# Nanobody design against antitoxin PezA

Target, antitoxin PezA from Providencia: MKDSIFTCLTVLENKKNITHIVAKNIGKKIKLLRSEYQLSGSDLARIIGISQQQLSRYENGLSDISTSKIMLISVYFKVDVCYFFKKD

Starting nanobody, numbered sequentially along the chain: QVQLVESGGGLVQAGGSLRLSCAASGILRGIAIMGWYRQAPGKERELVAGIHRRVDETYYADSVKGRFTISRDNAKNTVYLQMNSLKPEDTAVYYCAAEPRGSLGPDYWGQGTQVTVSS

In silico complex, binder last:
Amino acid sequence: MKDSIFTCLTVLENKKNITHIVAKNIGKKIKLLRSEYQLSGSDLARIIGISQQQLSRYENGLSDISTSKIMLISVYFKVDVCYFFKKD
Amino acid sequence: QVQLVESGGGLVQAGGSLRLSCAASGILRGIAIMGWYRQAPGKERELVAGIHRRVDETYYADSVKGRFTISRDNAKNTVYLQMNSLKPEDTAVYYCAAEPRGSLGPDYWGQGTQVTVSS
């Protein structure tokens, strides 16, 4: 497989608060996709089975999102899961 | 409603090249993937290649990897399939298809364009 974890690992370039920076990056990518497809926060929350409040926390990087929820989002938008871990 | 119009098919000798185009119109904002399927006589329709409309992701069937290249021009709402090193087994009707986010597969299909590769 030519795509290594290094193509997904923008977080290795950051020194501190890696978990916080990763959560913010994932949340930013979720919100970007949701906005590109003109979905409300409540729309996406319903699709992946969580409250709108919890989705807002994920999108703002305030809580860690589970891998199963990342996978549901990736399937819904038809993107590779690595999309959420790539730098801007 | 989405409309897909293919062009670029035809007759070509083995080893040759063709470029297919698919122009999309209508309400496209919900479309996640556009791509190409093909169906040879007596066979099931099969995926050839796909490209995401919003992110930089492409997909290819193993049988066409390295020979076919899918690309897009979002300003024209058009996807292209560059087919190189064509073989007689590539002979088929090629269909453009579009998959909305959340769908289980393509919801929209073009009418198809014939590609015939002679020896």
């Amino acid at each position: 497989m030519k795509d290594s974890i290094f193509t997904c690992l923008t977080v290795l370039e950051n020194k501190k608060n890696i978990t916080h920076i990763v959560a913010k990056n994932i949340g930013k990518k979720i919100k970007l996709l949701r906005s590109e497809y003109q979905l409300s926060g409540s729309d996406l929350a319903r699709i992946i089975g969580i409250s709108q409040q919890q989705l807002s926390r994920y999108e703002n990087g305030l809580s860690d999102i589970s891998t199963s929820k990342i996978m549901l989002i990736s399937v819904y938008f038809k993107v590779d899961v690595c999309y959420f871990f790539k730098k801007d | 409603q989405v409309q897909l119009v293919e062009s670029g098919g035809g007759l070509v000798q083995a080893g040759g090249s063709l470029r297919l185009s698919c122009a999309a119109s209508g309400i496209l904002r919900g479309i996640a993937i556009m791509g190409w399927y093909r169906q040879a006589p007596g066979k099931e329709r099969e995926l050839v290649a796909g490209i995401h409309r919003r992110v930089d992701e492409t997909y290819y069937a193993d049988s066409v990897k390295g020979r076919f290249t899918i690309s897009r021009d979002n300003a024209k709402n058009t996807v292209y399939l560059q087919m190189n090193s064509l073989k007689p087994e590539d002979t088929a009707v090629y269909y453009c298809a579009a998959e909305p986010r959340g769908s289980l597969g393509p919801d929209y299909w073009g009418q198809g364009t014939q590609v015939t590769v002679s020896s």

All structures and effects on binding described here come from computational prediction, not from measurement.

## Candidate 1

Ala32→Pro in the nanobody's CDR1 and Tyr59→Asn in CDR2 give a large predicted loss. In the parent sequence, Ala32 rests against target Lys78 and Tyr59 hydrogen-bonds to that lysine's backbone. The candidate cannot be placed reliably on the target, so any explanation is tentative: proline may distort the loop, or asparagine may be too short to reach.

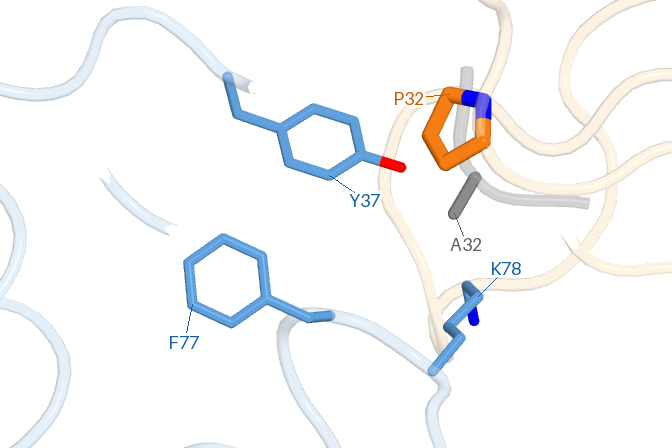
Ala32→Pro overlaid on the parent's pose, with the old side chain gray, the new one orange, and target Tyr37, Phe77 and Lys78 blue. These views use one predicted model apiece and draw its polar contacts as dashes; the text follows the consensus of the predictions, so the two can differ.

## Candidate 2

With Arg29→His and Ile31→Leu in CDR1, the candidate outperforms its parent in silico. Position 29 still only grazes target Tyr37 and Gln38, and position 31 keeps its main-chain hydrogen bond to Tyr37, so the contacts do not explain the gain. Both mutations enter the parent sequence.

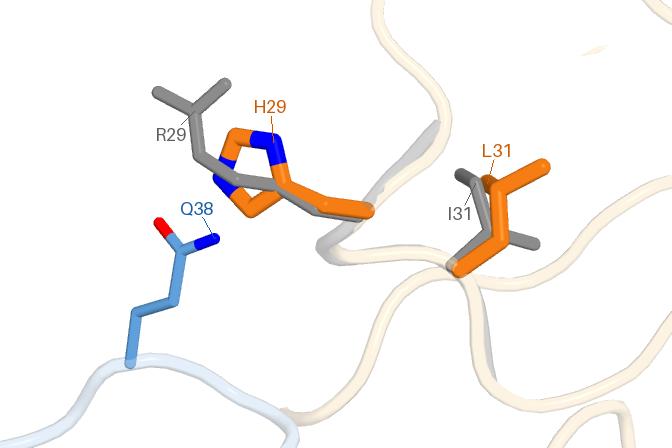
Arg29→His and Ile31→Leu beside target Gln38.

## Candidate 3

Tyr59→Lys in CDR2 and Ser103→Asp in CDR3 are computed to be strongly unfavorable. Tyr59 has no persistent target contact in this parent, whereas the Ser103 backbone hydrogen-bonds to target Lys78. Aspartate might seem a natural partner for that lysine, but no dependable binding pose emerges and the cause remains open.

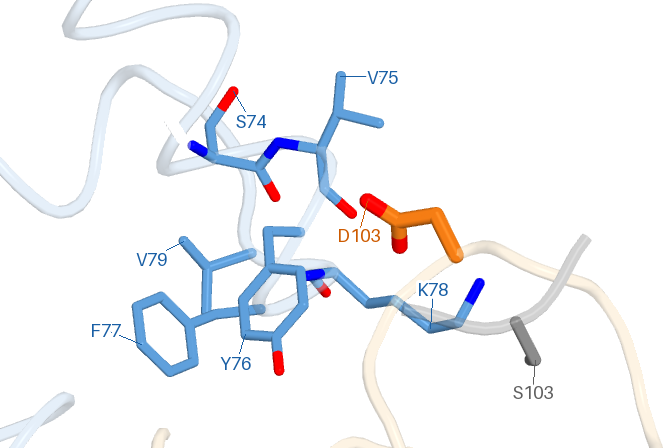
Ser103→Asp overlaid on the parent's pose, near target residues Ser74 through Val79.

## Candidate 4

The CDR3 mutations Pro100→Glu and Arg101→Ile bring a predicted gain. Arg101 lies against target Tyr37 and Tyr76; isoleucine keeps both and adds Phe77, plausibly because a branched hydrocarbon suits this aromatic cluster. Pro100 only brushes target Lys78, while Glu100 hydrogen-bonds to it through the main chain.

Elsewhere in the nanobody, Ser103 adds a hydrogen bond to Lys78, and Arg54 regains a salt bridge to target Glu36 seen in the starting design. The mutations cannot be credited separately, and both are carried forward.

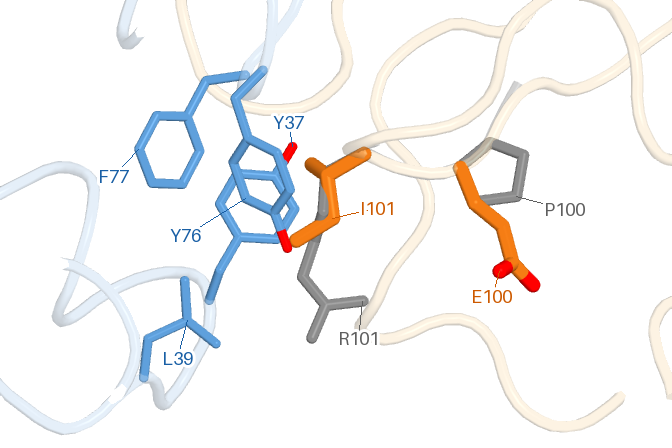
Arg101→Ile and Pro100→Glu with target Tyr37, Leu39, Tyr76 and Phe77.

## Candidate 5

A candidate carrying Ile101→Met and Gly102→Ala in CDR3 is predicted to bind much worse. Methionine meets the same target aromatics as isoleucine. Alanine keeps glycine's backbone-to-backbone hydrogen bond with target Tyr76 and adds packing there, while nanobody His52 gains contact with target Tyr37. These contacts do not account for the loss, though the loop may need glycine's conformational freedom.

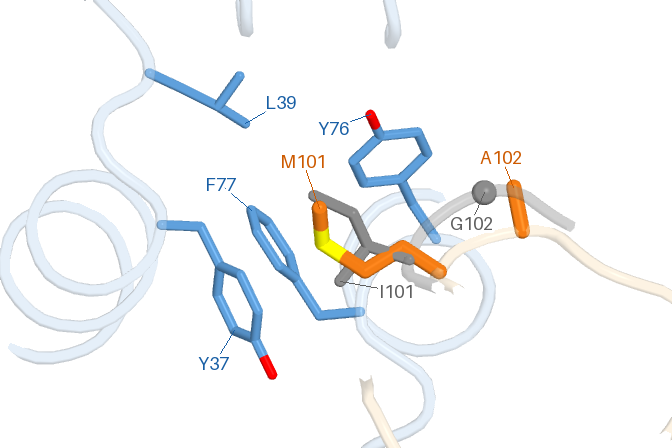
Ile101→Met and Gly102→Ala with target Tyr37, Leu39, Tyr76 and Phe77.

## Candidate 6

Ile33→Glu in CDR1, combined with Gly102→Arg, underperforms badly in silico. Glu33 largely gives up isoleucine's packing against target Lys78, and Arg102 loses the main-chain bond to target Tyr76. Although nanobody His29 gains contact with target Gln38, the Arg54 salt bridge disappears, as do hydrogen bonds from Glu100 and Ser103 to Lys78. An opposite charge seems a poor substitute for close packing around this lysine, but either mutation could be responsible.

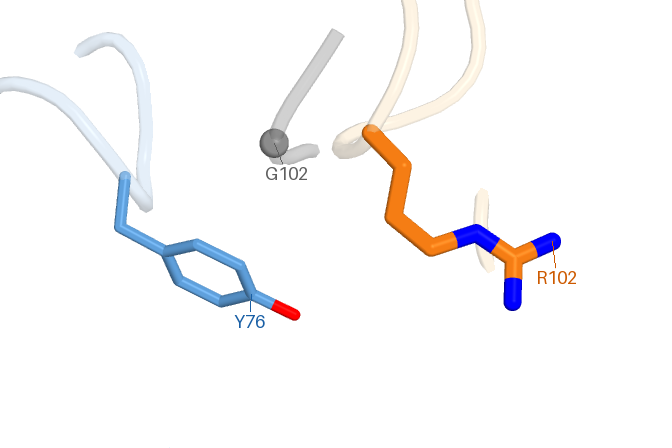
Gly102→Arg beside target Tyr76.

## Candidate 7

A large predicted loss follows Val55→Phe in CDR2 and Glu99→Gln in CDR3. Phenylalanine extends valine's contacts with target Val79 and Tyr83 to Leu33 and Glu36, but nanobody His52 loses its packing against Val79, and Glu57 against Asp80. Neutral Gln99 still touches target Lys78 but cannot form glutamate's salt bridge, and the Glu100 backbone bond to Lys78 also goes. Crowding in CDR2 and the missing charge pair are both plausible causes.

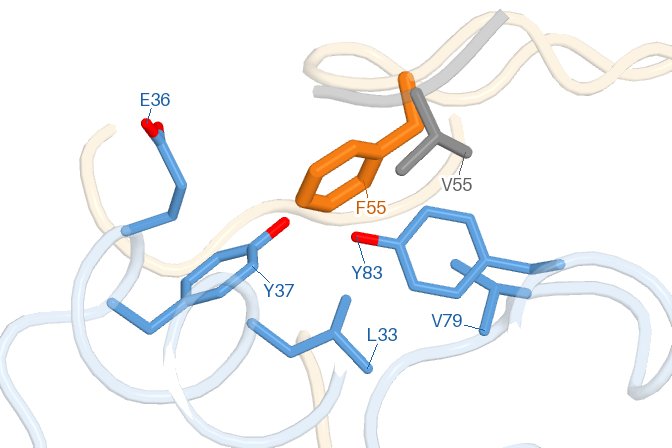
Val55→Phe among target Leu33, Glu36, Tyr37, Val79 and Tyr83.

## Candidate 8

Arg54→Gln in CDR2 with Gly102→Glu is computed to be highly unfavorable. Gln54 stays against target Glu36 and Tyr37 but lacks the charge for a salt bridge. Glu102 keeps the main-chain bond to target Tyr76 and adds packing, yet the nanobody shifts on the target and its Glu99 no longer packs against Lys78. The lost charge or the new bulk may drive that shift.

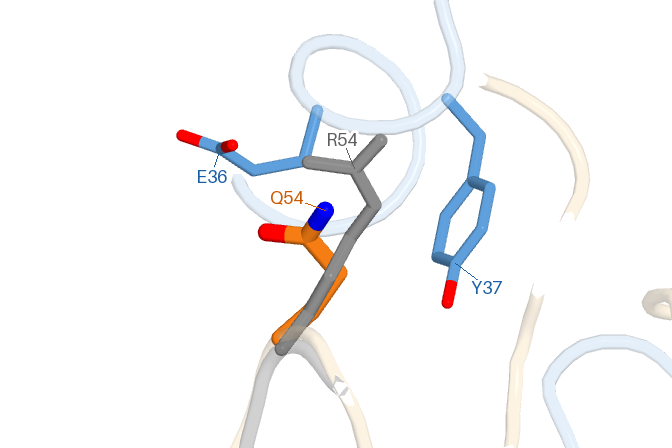
Arg54→Gln beside target Glu36 and Tyr37.

## Candidate 9

His29→Arg and Leu31→Ile, which restore the starting CDR1, leave predicted binding essentially unchanged. Arg29 packs against and hydrogen-bonds to target Gln38, which histidine only grazes, and the backbone bond from position 31 to target Tyr37 persists. The earlier advantage of histidine and leucine thus seems to depend on context, though the parent sequence retains them.

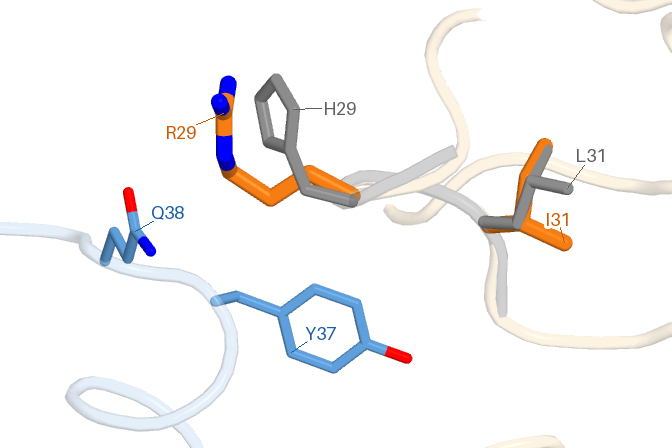
His29→Arg and Leu31→Ile with target Tyr37 and Gln38.

## Candidate 10

With Gly30→Ser in CDR1 and His52→Lys in CDR2, the nanobody is predicted to bind far worse. Serine, like glycine, scarcely reaches target Tyr37. His52 hydrogen-bonds to the target's Phe77 backbone and lies against Val79, whereas lysine turns to Lys78, contacting it and bonding to its backbone.

Nanobody His29 gains contact with Gln38, but Glu57 and Glu99 lose their packing against Val79 and Lys78, respectively, and Glu57 sits near the like-charged target Asp80. This suggests that histidine helps organize the surrounding contacts.

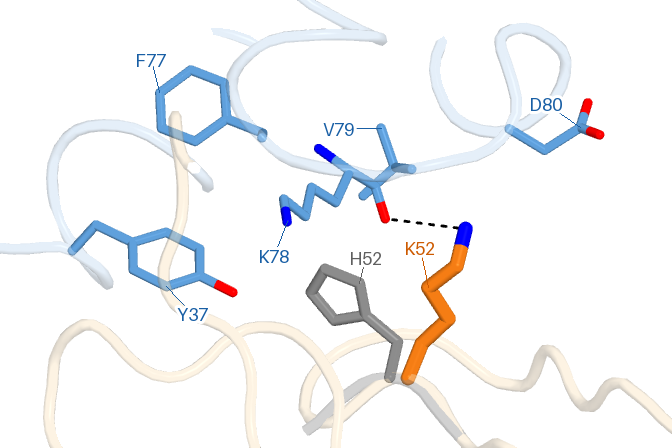
His52→Lys with target Tyr37, Phe77, Lys78, Val79 and Asp80.

## Candidate 11

Pairing Arg54→Gln with Gly102→Phe produces a large predicted loss. Gln54 again touches target Glu36 and Tyr37 without a salt bridge. Phe102 keeps the main-chain bond to target Tyr76 and spreads across Leu39, Ile47 and Tyr76, but neighboring Ile101 loses its own Tyr76 contact. The ring may simply compete with a well-placed side chain.

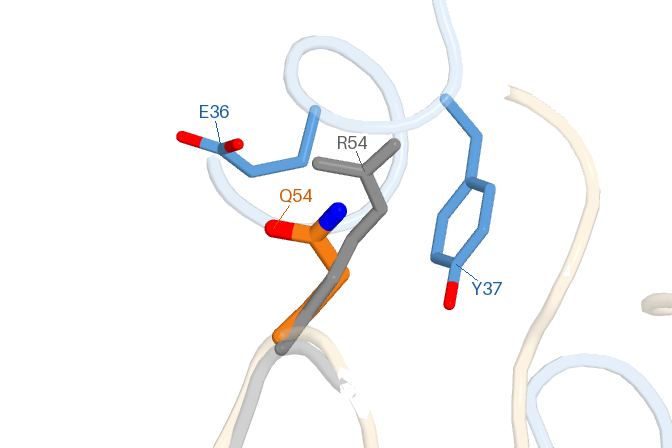
Arg54→Gln next to target Glu36 and Tyr37.

## Candidate 12

Gly30→Arg in CDR1 and Leu104→Arg in CDR3 are computed to be favorable. Glycine only skims target Tyr37, and Arg30 extends that light contact to Leu39 and Tyr76. Arg104 grazes target Lys78, where leucine has no lasting contact, while the Glu100 backbone bond to Lys78 is lost. Such marginal contacts offer no clear reason for the gain. Both arginines join the parent sequence.

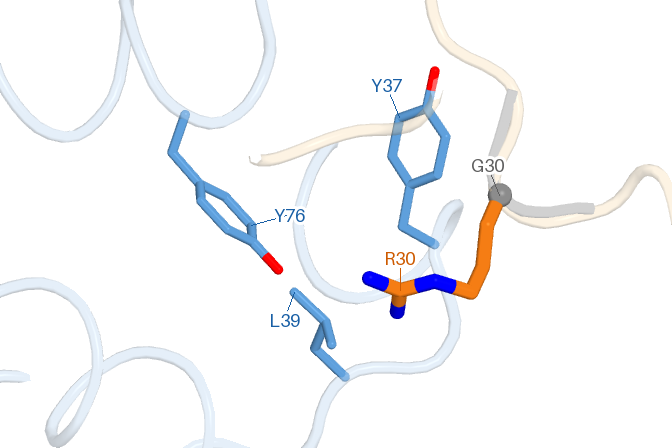
Gly30→Arg near target Tyr37, Leu39 and Tyr76.

## Candidate 13

The combination of Arg54→Val and Gly102→Glu underperforms in silico. In this parent, Arg54 hydrogen-bonds to the target's Glu36 backbone and lies against Tyr37. Valine loses the bond but contacts Leu33, Glu36 and Tyr37, while nanobody Arg53 takes over the bond and forms a salt bridge with Glu36.

Glu102 touches and hydrogen-bonds to target Tyr76, though no longer backbone to backbone. At target Lys78, Glu100 regains a hydrogen bond and Ser103 loses one. Compensation by Arg53 may explain why this loss is milder than with other Gly102 replacements.

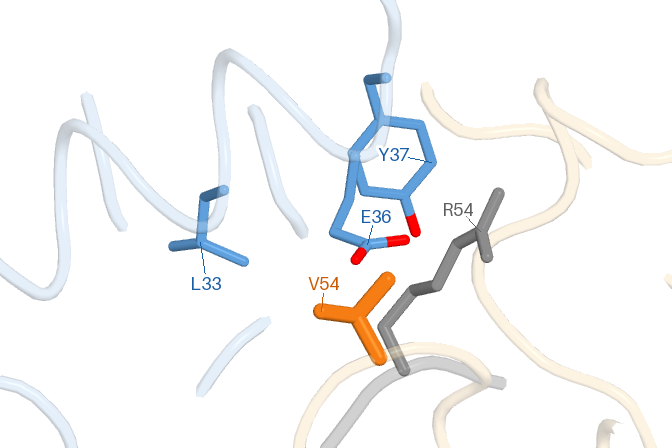
Arg54→Val with target Leu33, Glu36 and Tyr37.

## Candidate 14

Glu57→Val in CDR2 and Gly105→Asp in CDR3 are predicted to bind much worse than the parent. Glu57 lies along target Val79 and Asp80 and hydrogen-bonds to the Asp80 backbone; short, nonpolar valine keeps only a faint Asp80 contact. Asp105 loses glycine's slight contact with target Lys78, and Ser103 loses a hydrogen bond there. Glutamate's reach and backbone bond may matter more than its proximity to another acid.

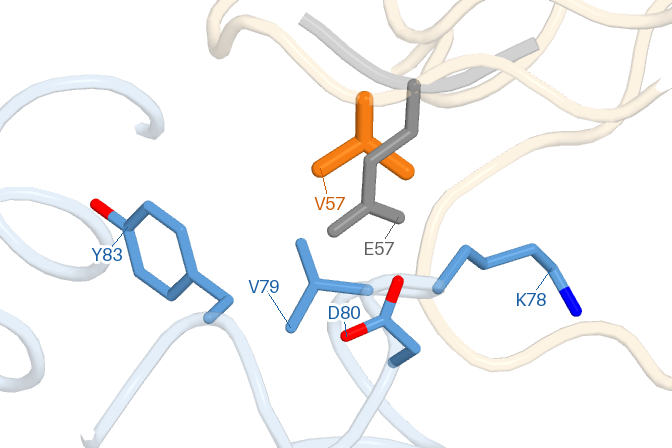
Glu57→Val with target Lys78, Val79, Asp80 and Tyr83.

## Candidate 15

Enlarging two side chains through Ala32→Val and Ile101→Phe is computed to be very unfavorable. Val32 adds target Tyr37 to alanine's Lys78 contact. Phe101 keeps target Tyr37 and Tyr76 but exchanges Phe77 for Leu39. Both now press on Tyr37, so the pair may overfill this region.

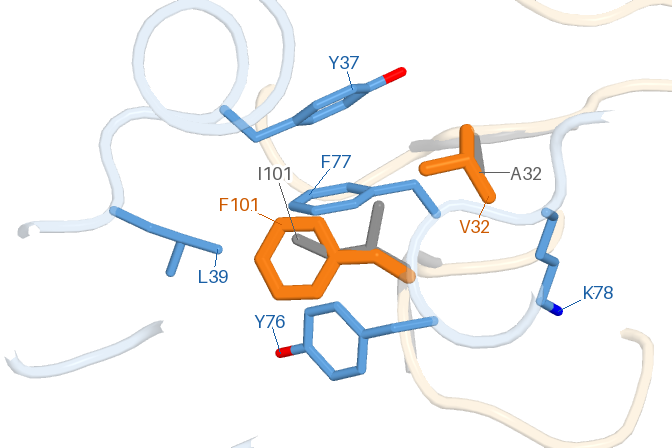
Ile101→Phe and Ala32→Val with target Tyr37, Leu39, Tyr76, Phe77 and Lys78.

## Candidate 16

Glu100→Pro together with Gly102→Arg underperforms by a wide margin in silico. Either residue at position 100 only brushes target Lys78. Arg102 preserves the main-chain bond to target Tyr76 and adds packing, but Ser103 loses a hydrogen bond to Lys78. A subtle change in CDR3 shape may be responsible.

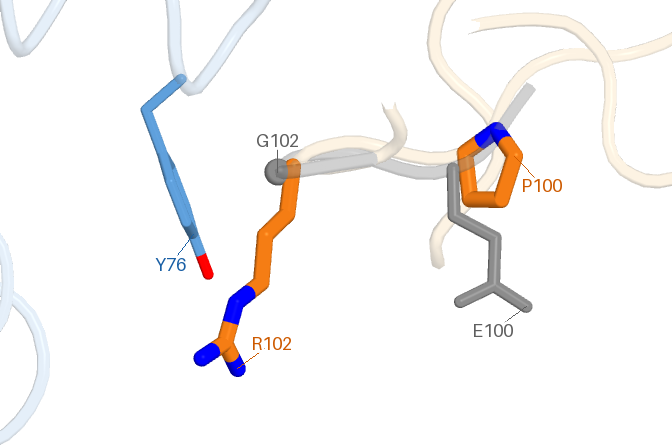
Gly102→Arg and Glu100→Pro near target Tyr76.

## Candidate 17

For Ala32→Ser with Gly102→Arg, the predicted loss is large. Serine keeps alanine's contact with target Lys78 and adds a hydrogen bond, as do the backbones of nanobody Glu100 and Ile101. However, Arg102 leaves target Tyr76 and finds no stable partner, Glu99 loses its Lys78 packing, and Ser103 loses a hydrogen bond. The new bonds apparently cannot offset a rearranged CDR3.

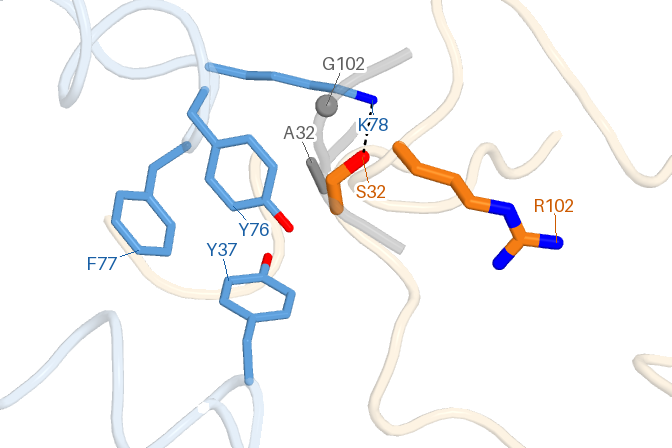
Ala32→Ser and Gly102→Arg with target Tyr37, Tyr76, Phe77 and Lys78.

## What the predictions favor

The best design is candidate 12, which has a confidently modeled interface and is predicted to bind far better than the starting nanobody. It carries Arg29→His, Gly30→Arg, Ile31→Leu, Pro100→Glu, Arg101→Ile and Leu104→Arg.

Final sequence: QVQLVESGGGLVQAGGSLRLSCAASGILHRLAIMGWYRQAPGKERELVAGIHRRVDETYYADSVKGRFTISRDNAKNTVYLQMNSLKPEDTAVYYCAAEEIGSRGPDYWGQGTQVTVSS

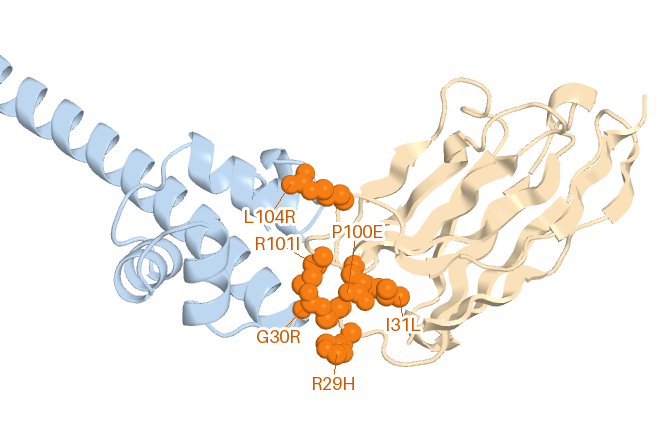
The final complex, with the target pale blue, the nanobody pale orange and side chains that differ from the start as orange spheres.

Because mutations come in pairs, preferences at single positions are inferences. The predictions favor surrounding target Lys78 with small Ala32, hydrophobic Ile33, acidic Glu99 and hydrogen-bonding Ser103. The target's aromatic Tyr37, Tyr76 and Phe77 suit a compact, branched side chain such as Ile101, flanked by main-chain bonds from Leu31 and Gly102.

In CDR2, the modeled interface relies on His52 and Glu57 to hydrogen-bond to the target backbone at Phe77 and Asp80. It also uses a modest hydrophobe, Val55, against Val79 and Tyr83, and a long basic side chain, Arg54, near Glu36. Peripheral positions 29, 30 and 104 tolerate arginine.

The predictions argue against replacing Gly102, since every candidate that does so underperforms. They also discourage aromatic bulk at positions 55 and 101, lysine at 52, and removing the charges at 54, 57 and 99. Extra contacts offer little predicted benefit when they displace those already holding the loops in place.